# Nanobody design against an IS3 family transposase

The target is an IS3 family transposase from Mobiluncus mulieris.

Target sequence: MCARRLRDALLIEEIVKIFDQNYRVYGIRKIWRAMRRAGFAIGREQTGRLMRLAGIHGAHRGRKPVTTRPSP

Starting nanobody, numbered sequentially along the chain: QVQLQESGGGSVQAGGSLTLSCAASGYTDSTIFLGWFRQAPGKENEGVAAIALRSGTTTYADSVKGRFTISRDNAKDTVYLRMNSLKPEDTAIYYCASMEDKDPTTDDINYWGQGTQVTVSS

Predicted structure:
Amino acid sequence: MCARRLRDALLIEEIVKIFDQNYRVYGIRKIWRAMRRAGFAIGREQTGRLMRLAGIHGAHRGRKPVTTRPSP
Amino acid sequence: QVQLQESGGGSVQAGGSLTLSCAASGYTDSTIFLGWFRQAPGKENEGVAAIALRSGTTTYADSVKGRFTISRDNAKDTVYLRMNSLKPEDTAIYYCASMEDKDPTTDDINYWGQGTQVTVSS
Repeated sequence: MCARRLRDALLIEEIVKIFDQNYRVYGIRKIWRAMRRAGFAIGREQTGRLMRLAGIHGAHRGRKPVTTRPSP
Repeated sequence: QVQLQESGGGSVQAGGSLTLSCAASGYTDSTIFLGWFRQAPGKENEGVAAIALRSGTTTYADSVKGRFTISRDNAKDTVYLRMNSLKPEDTAIYYCASMEDKDPTTDDINYWGQGTQVTVSS
């Protein structure tokens, strides 16, 4: 309950710190790997959710190839 | 195996200051943070502040931002909560707590101290 929200807030602060330290260009995968190296047992999907809550995204967001096909 | 002991609680008038201490031992590389929680009578437990053990990153509940400061003395394995500009609504039992690095499908607090009472009179 409150513990989960406090944990999420702390993880967001850590994510923002990593994002700022890396020129604000890291996407989800790079942030996720940096969090894992710092010792946080965070998932890639969780990392993406927290980045969205923090209002940050990688430098290449929205640059999808026109030939990208939907995955099953 | 984490052991947490709070101290520093007491009574203070509104506008006053108080510093809580948490002596912590037995935490490992899997411990993510130490933090402070509080519970007032008839209210739900509320997270107040936390500090990440590896990075020193901190976070605060909105209700205490600008008034409370969490810090850590690595040499003594002690985490502090400095509380300034105290208000009657800050009256609660304050608990030190720790969270281990686990896949969080449940509440993630693994260890709790016994609590210390803070009472703020108007």

Every structure here, and every gain, loss or tie, comes from computation rather than measurement.

## CDR2 and the later residues of CDR3

What does Thr59→Trp do in the binder's CDR2? The variant is inferior by the score, so the starting design remains the baseline. Threonine rests against the target's Ala9 and Leu10. Tryptophan keeps both and reaches Leu6 and Glu13, while binder Arg54 gains a hydrogen bond to the backbone of target Gly39. These added contacts do not explain the decline.

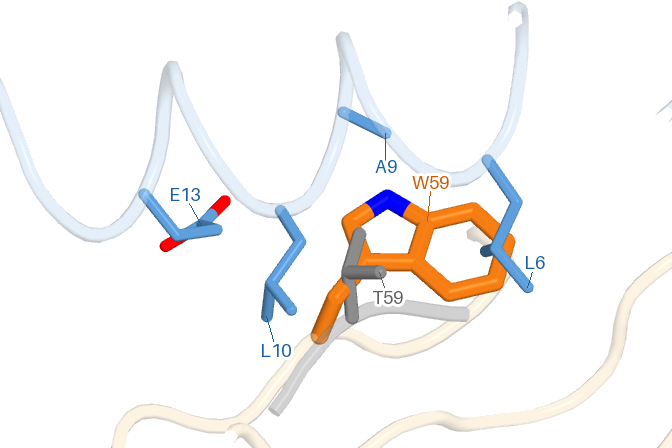
Thr59→Trp beside target Leu6, Ala9, Leu10 and Glu13, with the old side chain in gray, the new one in orange and target residues in blue. Dashes in these pictures mark polar contacts in a single prediction; some don't hold up in repeat predictions, and the text doesn't count them.

How does Ser55→Asn, also in CDR2, fare? It scores as inferior to the baseline and is dropped. Serine hydrogen-bonds to the target's Glu14, whereas the asparagine variant cannot be placed reliably on the target. Asparagine can also donate hydrogen bonds, so its greater length or different geometry may be the difficulty.

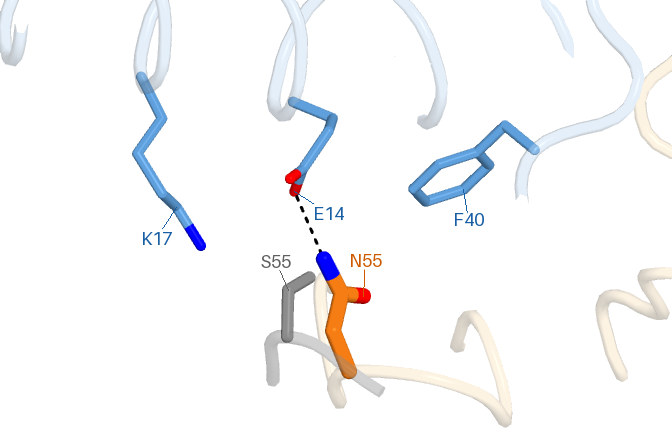
Ser55→Asn with target Glu14, Lys17 and Phe40.

Does Asp108→Asn in CDR3 make a difference? The score is essentially unchanged, and the baseline stands. Neither side chain keeps a lasting contact with the target, which is probably why removing this negative charge matters so little.

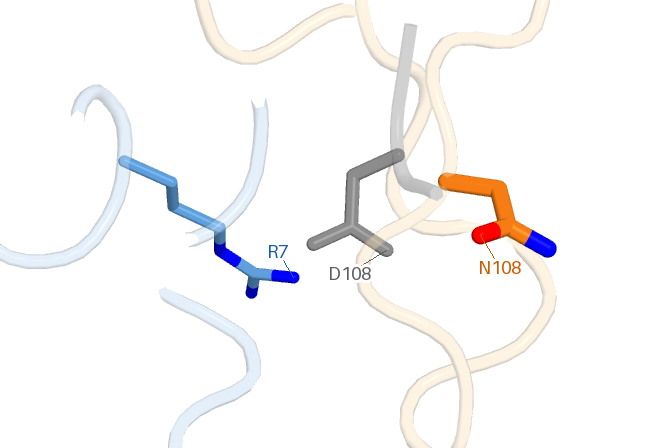
Asp108→Asn with target Arg7.

What follows from Thr57→Trp in CDR2? The result is far inferior by the score and is discarded. Threonine lies against Leu10, Glu13 and Glu14 on the target's helix and hydrogen-bonds to Glu14 and Lys17. With tryptophan, no dependable arrangement of the complex emerges. A bulky ring plausibly cannot fit where a small hydroxyl-bearing side chain serves two charged partners.

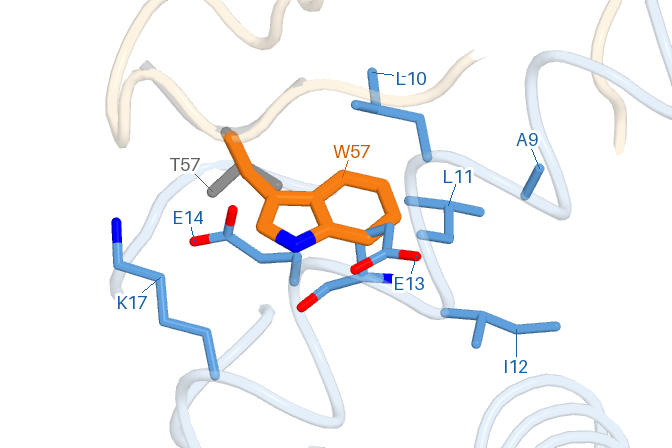
Thr57→Trp, with the variant laid onto the earlier design's pose, near target Leu10, Glu13, Glu14 and Lys17.

What about Thr106→Gln in CDR3? This trial comes out about level with the baseline, which is retained. Neither residue engages the target consistently, so exchanging one polar side chain for another appears to have little to act on. Binder Thr57 loses its packing against target Glu14, at no evident cost.

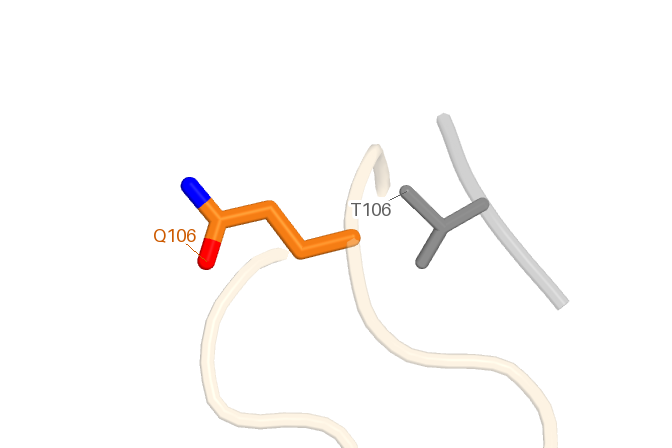
Thr106→Gln, with the old binder laid onto the new pose and no target residue close enough to be drawn.

How does CDR2 respond to Ala50→Val? By the score, valine is inferior, and alanine stays. The alanine methyl group sits against the target's Leu6, but the valine variant's position on the target is uncertain. Both residues are hydrophobic, which suggests that space is limited here.

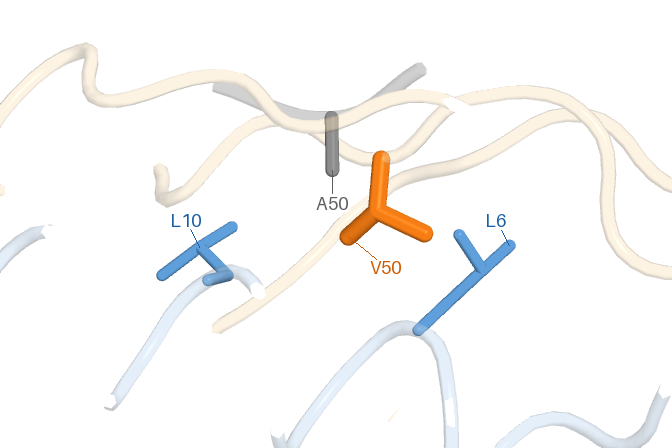
Ala50→Val with target Leu6 and Leu10.

What happens with Ser55→Arg in CDR2? The change is inferior by the score and is not kept. Arginine could in principle pair with target Glu14, serine's hydrogen-bond partner, but the prediction settles on no trustworthy complex. Together with the asparagine trial, this suggests that the site suits a short hydroxyl better than a longer polar or charged group.

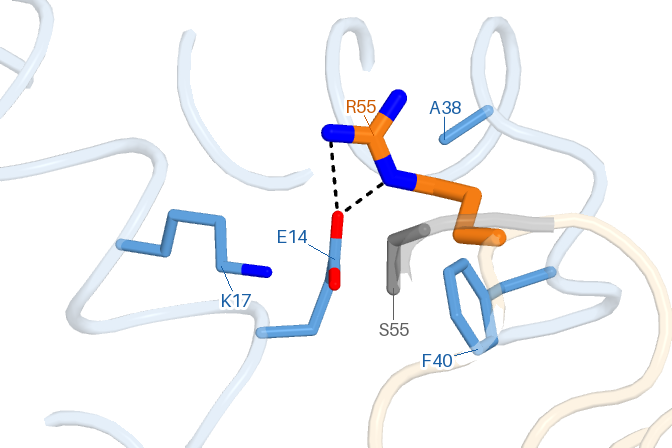
Ser55→Arg with target Glu14, Lys17, Ala38 and Phe40.

## CDR1 and the neighbouring loops

What is the effect of Phe33→Ile in CDR1? The variant is far superior by the score and becomes the baseline. Phenylalanine packs against the target's Arg7 and Leu10, while isoleucine keeps Leu10 and exchanges Arg7 for Phe40. Elsewhere, binder Met99 gains contact with target Leu6, and binder Ala52 loses contact with Leu10. A compact, branched hydrophobic side chain probably fits the Leu10 and Phe40 patch better than a flat ring, and it may leave CDR3 more room around Arg7.

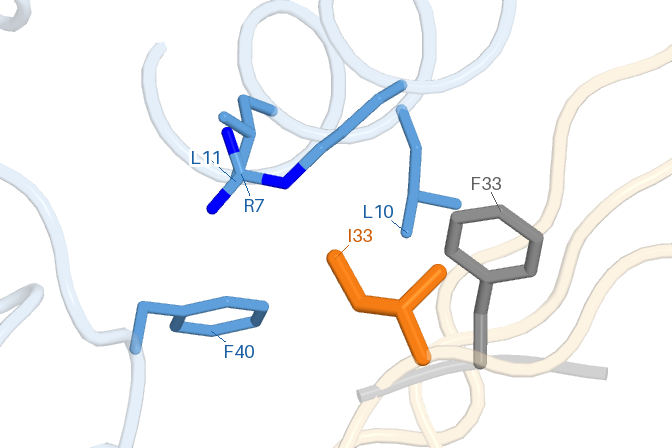
Phe33→Ile among target Arg7, Leu10, Leu11 and Phe40.

Where does Asp101→Ser in CDR3 leave the design? It roughly ties with the baseline, so aspartate stays. Aspartate packs against the target's Arg7 and forms a salt bridge with it. Serine instead touches target Phe40 and hydrogen-bonds through its backbone to Gln46.

Binder Asp103 also picks up packing and a backbone hydrogen bond with Gln46, although it comes close to the like-charged target Asp8. Meanwhile, binder Ile33 loses Phe40, and binder Met99 loses Leu6 and Arg7. The gains and losses seem to cancel.

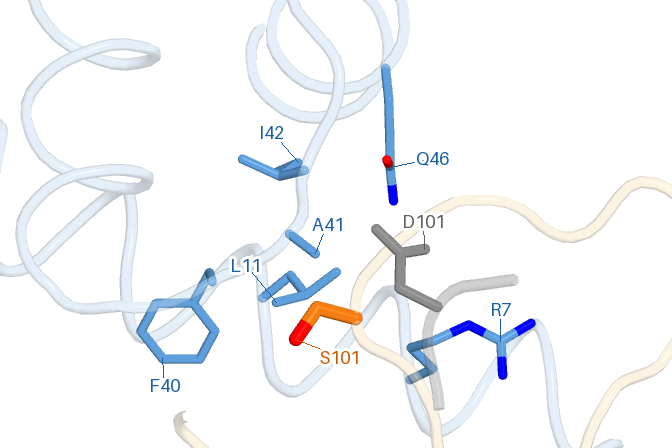
Asp101→Ser with target Arg7, Phe40, Ala41 and Gln46.

What comes of Thr58→Pro in CDR2? The score hardly moves, and the change is not carried forward. Both residues only graze the target's Leu10 and Glu13. This position appears to contribute little directly and to tolerate proline's constraint on the backbone.

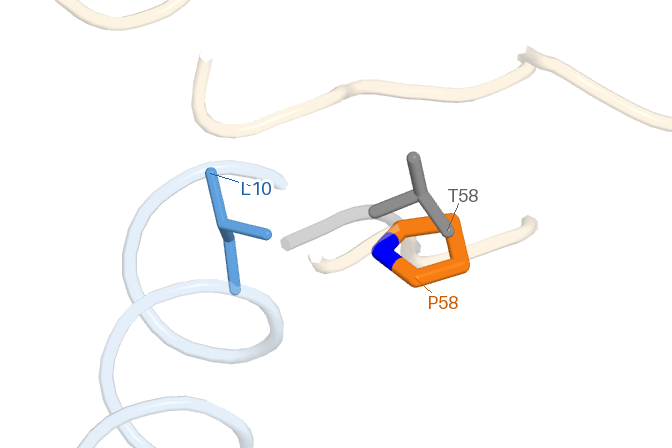
Thr58→Pro with target Leu10.

And Arg54→Asn, earlier in the same loop? The two designs are comparable by the score, so the baseline holds. Arginine only brushes the target's Arg37, Ala38 and Gly39. Asparagine hydrogen-bonds to the Ala38 backbone and packs against Phe40, while binder Asp101 gains a hydrogen bond to the backbone of target Ala41. Why these additions bring no advantage is unclear.

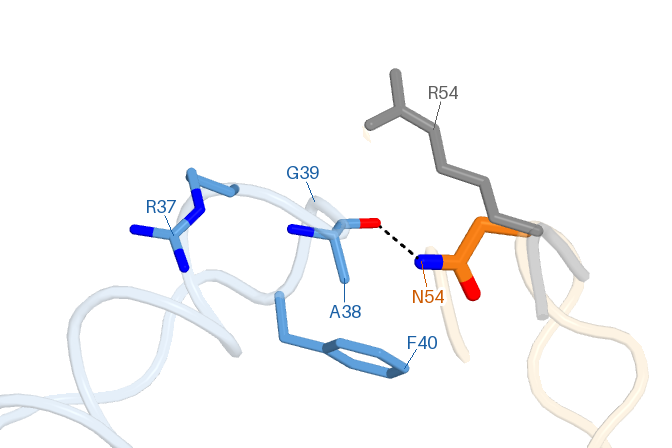
Arg54→Asn with target Arg37, Ala38, Gly39 and Phe40.

## CDR2 along the target helix

How does Thr57→Leu compare with the baseline? It is inferior by a wide margin on the score and is set aside. Leucine preserves threonine's packing against the target's Glu13 and Glu14 but cannot make its hydrogen bonds to Glu14 and Lys17. Binder Ser55 loses its own bond to Glu14, and binder Ile33 and Met99 lose Phe40 and Leu6, respectively. New contacts from binder Arg54 and Asp101 to the target's Gly39–Ala41 loop do not compensate. Packing alone appears insufficient on this charged stretch of helix.

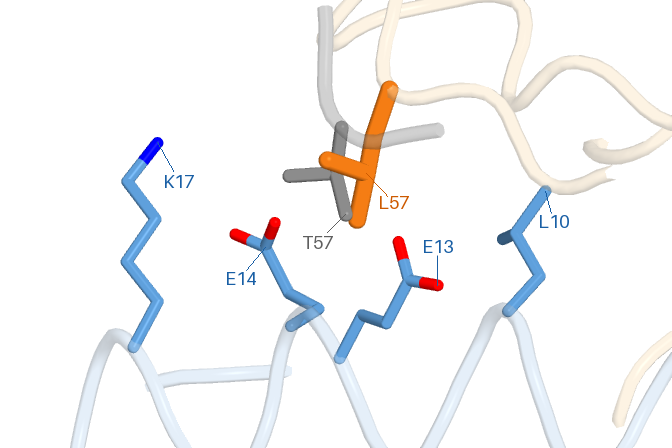
Thr57→Leu with target Leu10, Glu13, Glu14 and Lys17.

What does Thr57→Ala give? The score marks it as far inferior, and the baseline is unchanged. Alanine lacks threonine's hydrogen bonds and makes only glancing contact with the target's Leu10, Glu14 and Phe40. Binder Ser55, Ile33 and Met99 lose the same contacts as in the leucine trial, despite gains elsewhere with target Gly39, Phe40 and Arg7. Since a smaller residue also does poorly, the missing hydroxyl is a likelier common cause than bulk alone.

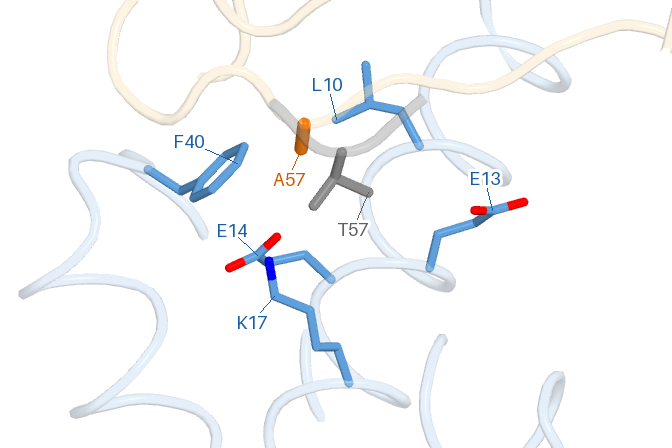
Thr57→Ala with target Leu10, Glu13, Glu14, Lys17 and Phe40.

What does Ala50→Met bring? Methionine is inferior by the score and is not adopted. It extends alanine's contact with target Leu6 to include Ala3 and Arg7. However, the binder's framework Phe37 and CDR3 Met99 both lose Leu6, and binder Asp101 trades packing on Arg7 for Phe40. As with valine, the added volume may crowd a spot where several binder residues share one leucine.

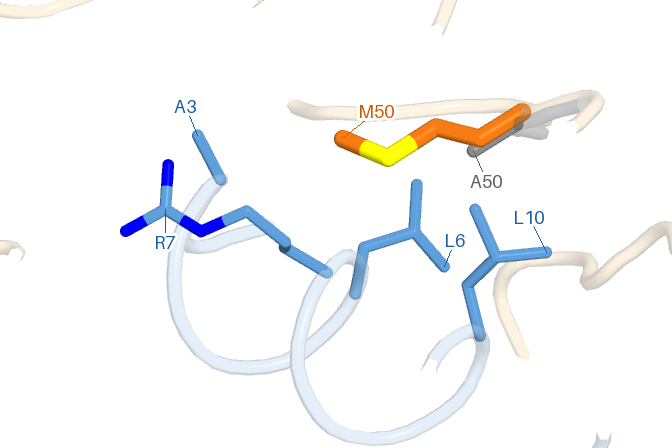
Ala50→Met with target Ala3, Leu6, Arg7 and Leu10.

## CDR3 and position 57 of CDR2

What happens when CDR3 takes Thr105→Pro? This design is superior by the score and takes over as the baseline, carrying Ile33 with it. Threonine has no stable target contact, whereas proline packs against the target's Arg4 and Gln46. Binder Glu100 gains a backbone hydrogen bond to target Arg7. Binder Asp101 stops packing on Arg7 but keeps the salt bridge, and it adds packing on Phe40 and a hydrogen bond to the Ala41 backbone. Proline's ring may both supply a contact surface and hold the loop in a shape that suits the target.

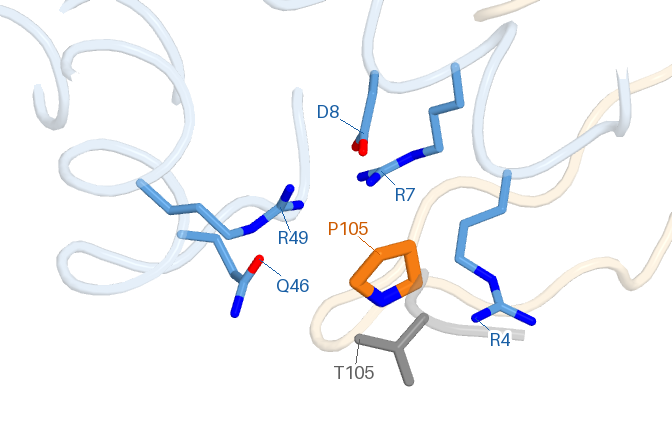
Thr105→Pro with target Arg4, Arg7, Asp8, Gln46 and Arg49.

How does Thr57→Lys perform in CDR2? It proves far inferior by the score, and threonine remains. Lysine might be expected to pair with the target's Glu13 or Glu14, yet it only skims them, along with Leu10 and Lys17. Threonine's hydrogen bonds disappear, as does the one from binder Ser55 to Glu14. Binder Ile33 and Thr59 also lose Phe40 and Ala9, respectively, while new contacts form with the target's Gly39–Ile42 loop. A long, positive side chain seems no substitute for a short hydroxyl that can both donate and accept hydrogen bonds.

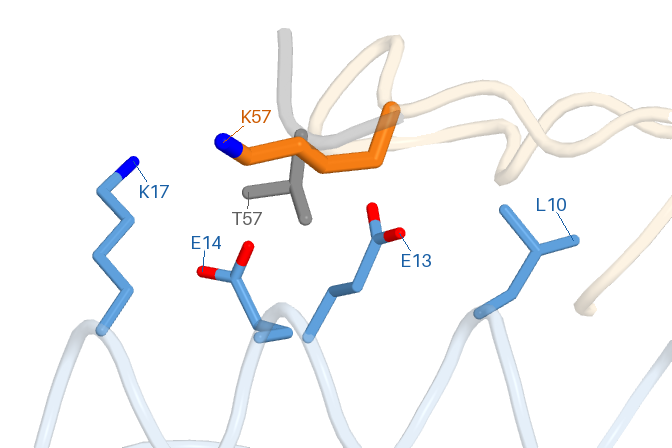
Thr57→Lys with target Leu10, Glu13, Glu14 and Lys17.

What is the result of Asp101→Leu in CDR3? The variant is inferior to the baseline by the score and is left behind. Leucine packs broadly against the target's Arg7, Leu11, Phe40, Ala41 and Ile42, but gives up aspartate's salt bridge to Arg7 and hydrogen bond to the Ala41 backbone. Binder Glu100 loses its backbone bond to Arg7, and binder Met99 and Asp103 lose Ala3 and Ile42, respectively. Serine was tolerated on an earlier baseline, so the preference may be for a small polar residue rather than strictly for a charge.

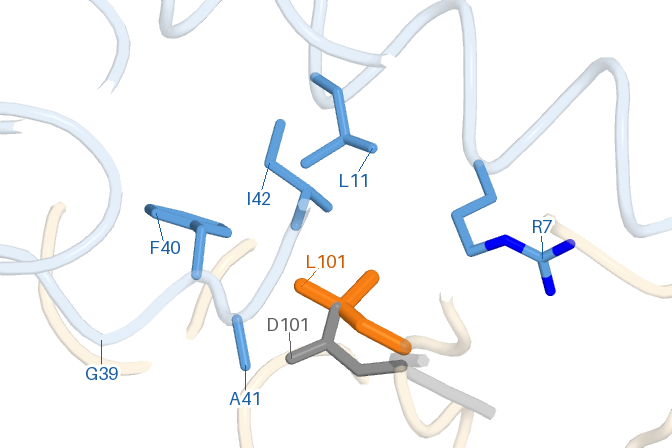
Asp101→Leu with target Arg7, Leu11, Phe40, Ala41 and Ile42.

How does the loop respond to Pro105→His? By the score it is inferior, so proline is kept. The packing against target Arg4 and Gln46 vanishes, and histidine finds no lasting partner. Binder Met99, Glu100 and Asp101 lose contacts with Ala3, Arg7 and Phe40, respectively. The last two arrived with proline, supporting the idea that it organizes the loop in a way that neither threonine nor histidine does.

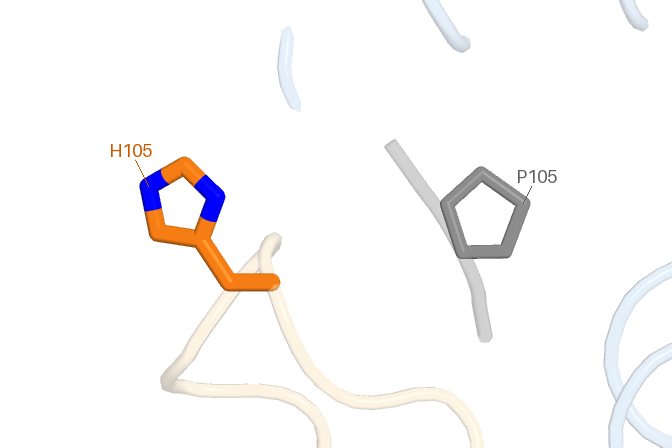
Pro105→His, with the old binder laid onto the new pose and no target residue close enough to be drawn.

What does Asp103→Glu do in CDR3? The score rates it inferior, and the baseline stays. Both acids hydrogen-bond to the backbone of target Gly43, but glutamate packs on Gly43 in place of Ile42 and Gln46. Binder Met99 loses Ala3 and Arg7, and binder Glu100 loses its backbone bond to Arg7. With the charge unchanged, the extra methylene probably shifts the loop's fit.

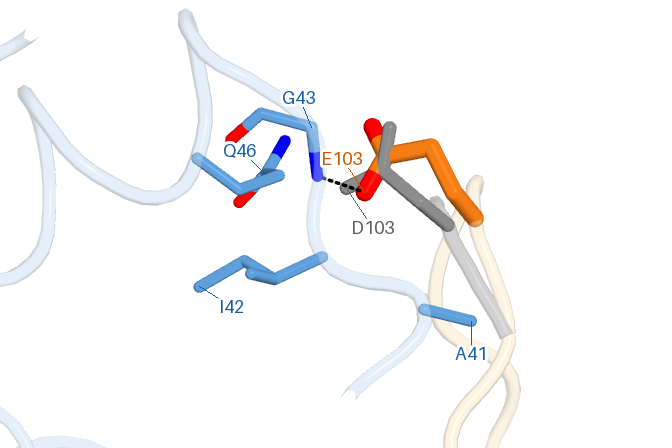
Asp103→Glu with target Ala41, Ile42, Gly43 and Gln46.

## The whole interface

The best design combines Phe33→Ile and Thr105→Pro. It is far superior to the starting nanobody by the score, and its interface is predicted with confidence.

Final sequence: QVQLQESGGGSVQAGGSLTLSCAASGYTDSTIILGWFRQAPGKENEGVAAIALRSGTTTYADSVKGRFTISRDNAKDTVYLRMNSLKPEDTAIYYCASMEDKDPPTDDINYWGQGTQVTVSS

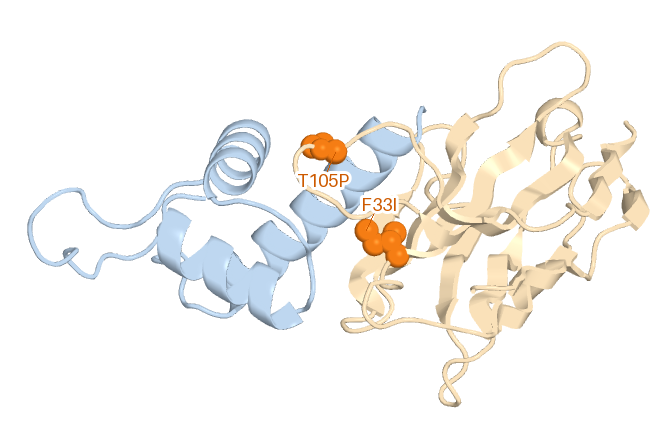
The final complex, with the target in pale blue, the binder in pale orange and the side chains that differ from the start as orange spheres.

The predictions favor closely fitted hydrophobic side chains over the target's Leu6, Leu10 and Phe40. Binder Ile33 spans Leu10 and Phe40, while a small Ala50 shares Leu6 with binder Phe37, Thr59 and Met99. At the target's Glu14 and Lys17, they favor short hydroxyl-bearing residues: binder Ser55 and especially Thr57, where every replacement tried costs heavily.

In CDR3, they favor proline at 105 against target Arg4 and Gln46, a small polar residue at 101 near Arg7 and Ala41, and aspartate at 103 beside Ile42 and Gly43. Binder Asp107 also forms a salt bridge with target Arg4, though no trial tests it. Binder positions 54, 58, 106 and 108 each tolerate the one change tried.

The changes to avoid, by these predictions, are added bulk at binder positions 33, 50, 55 and 59, a longer acid at 103, and trading hydrogen bonds for hydrophobic packing at 57 or 101. On this target, touching more residues does not by itself improve a design.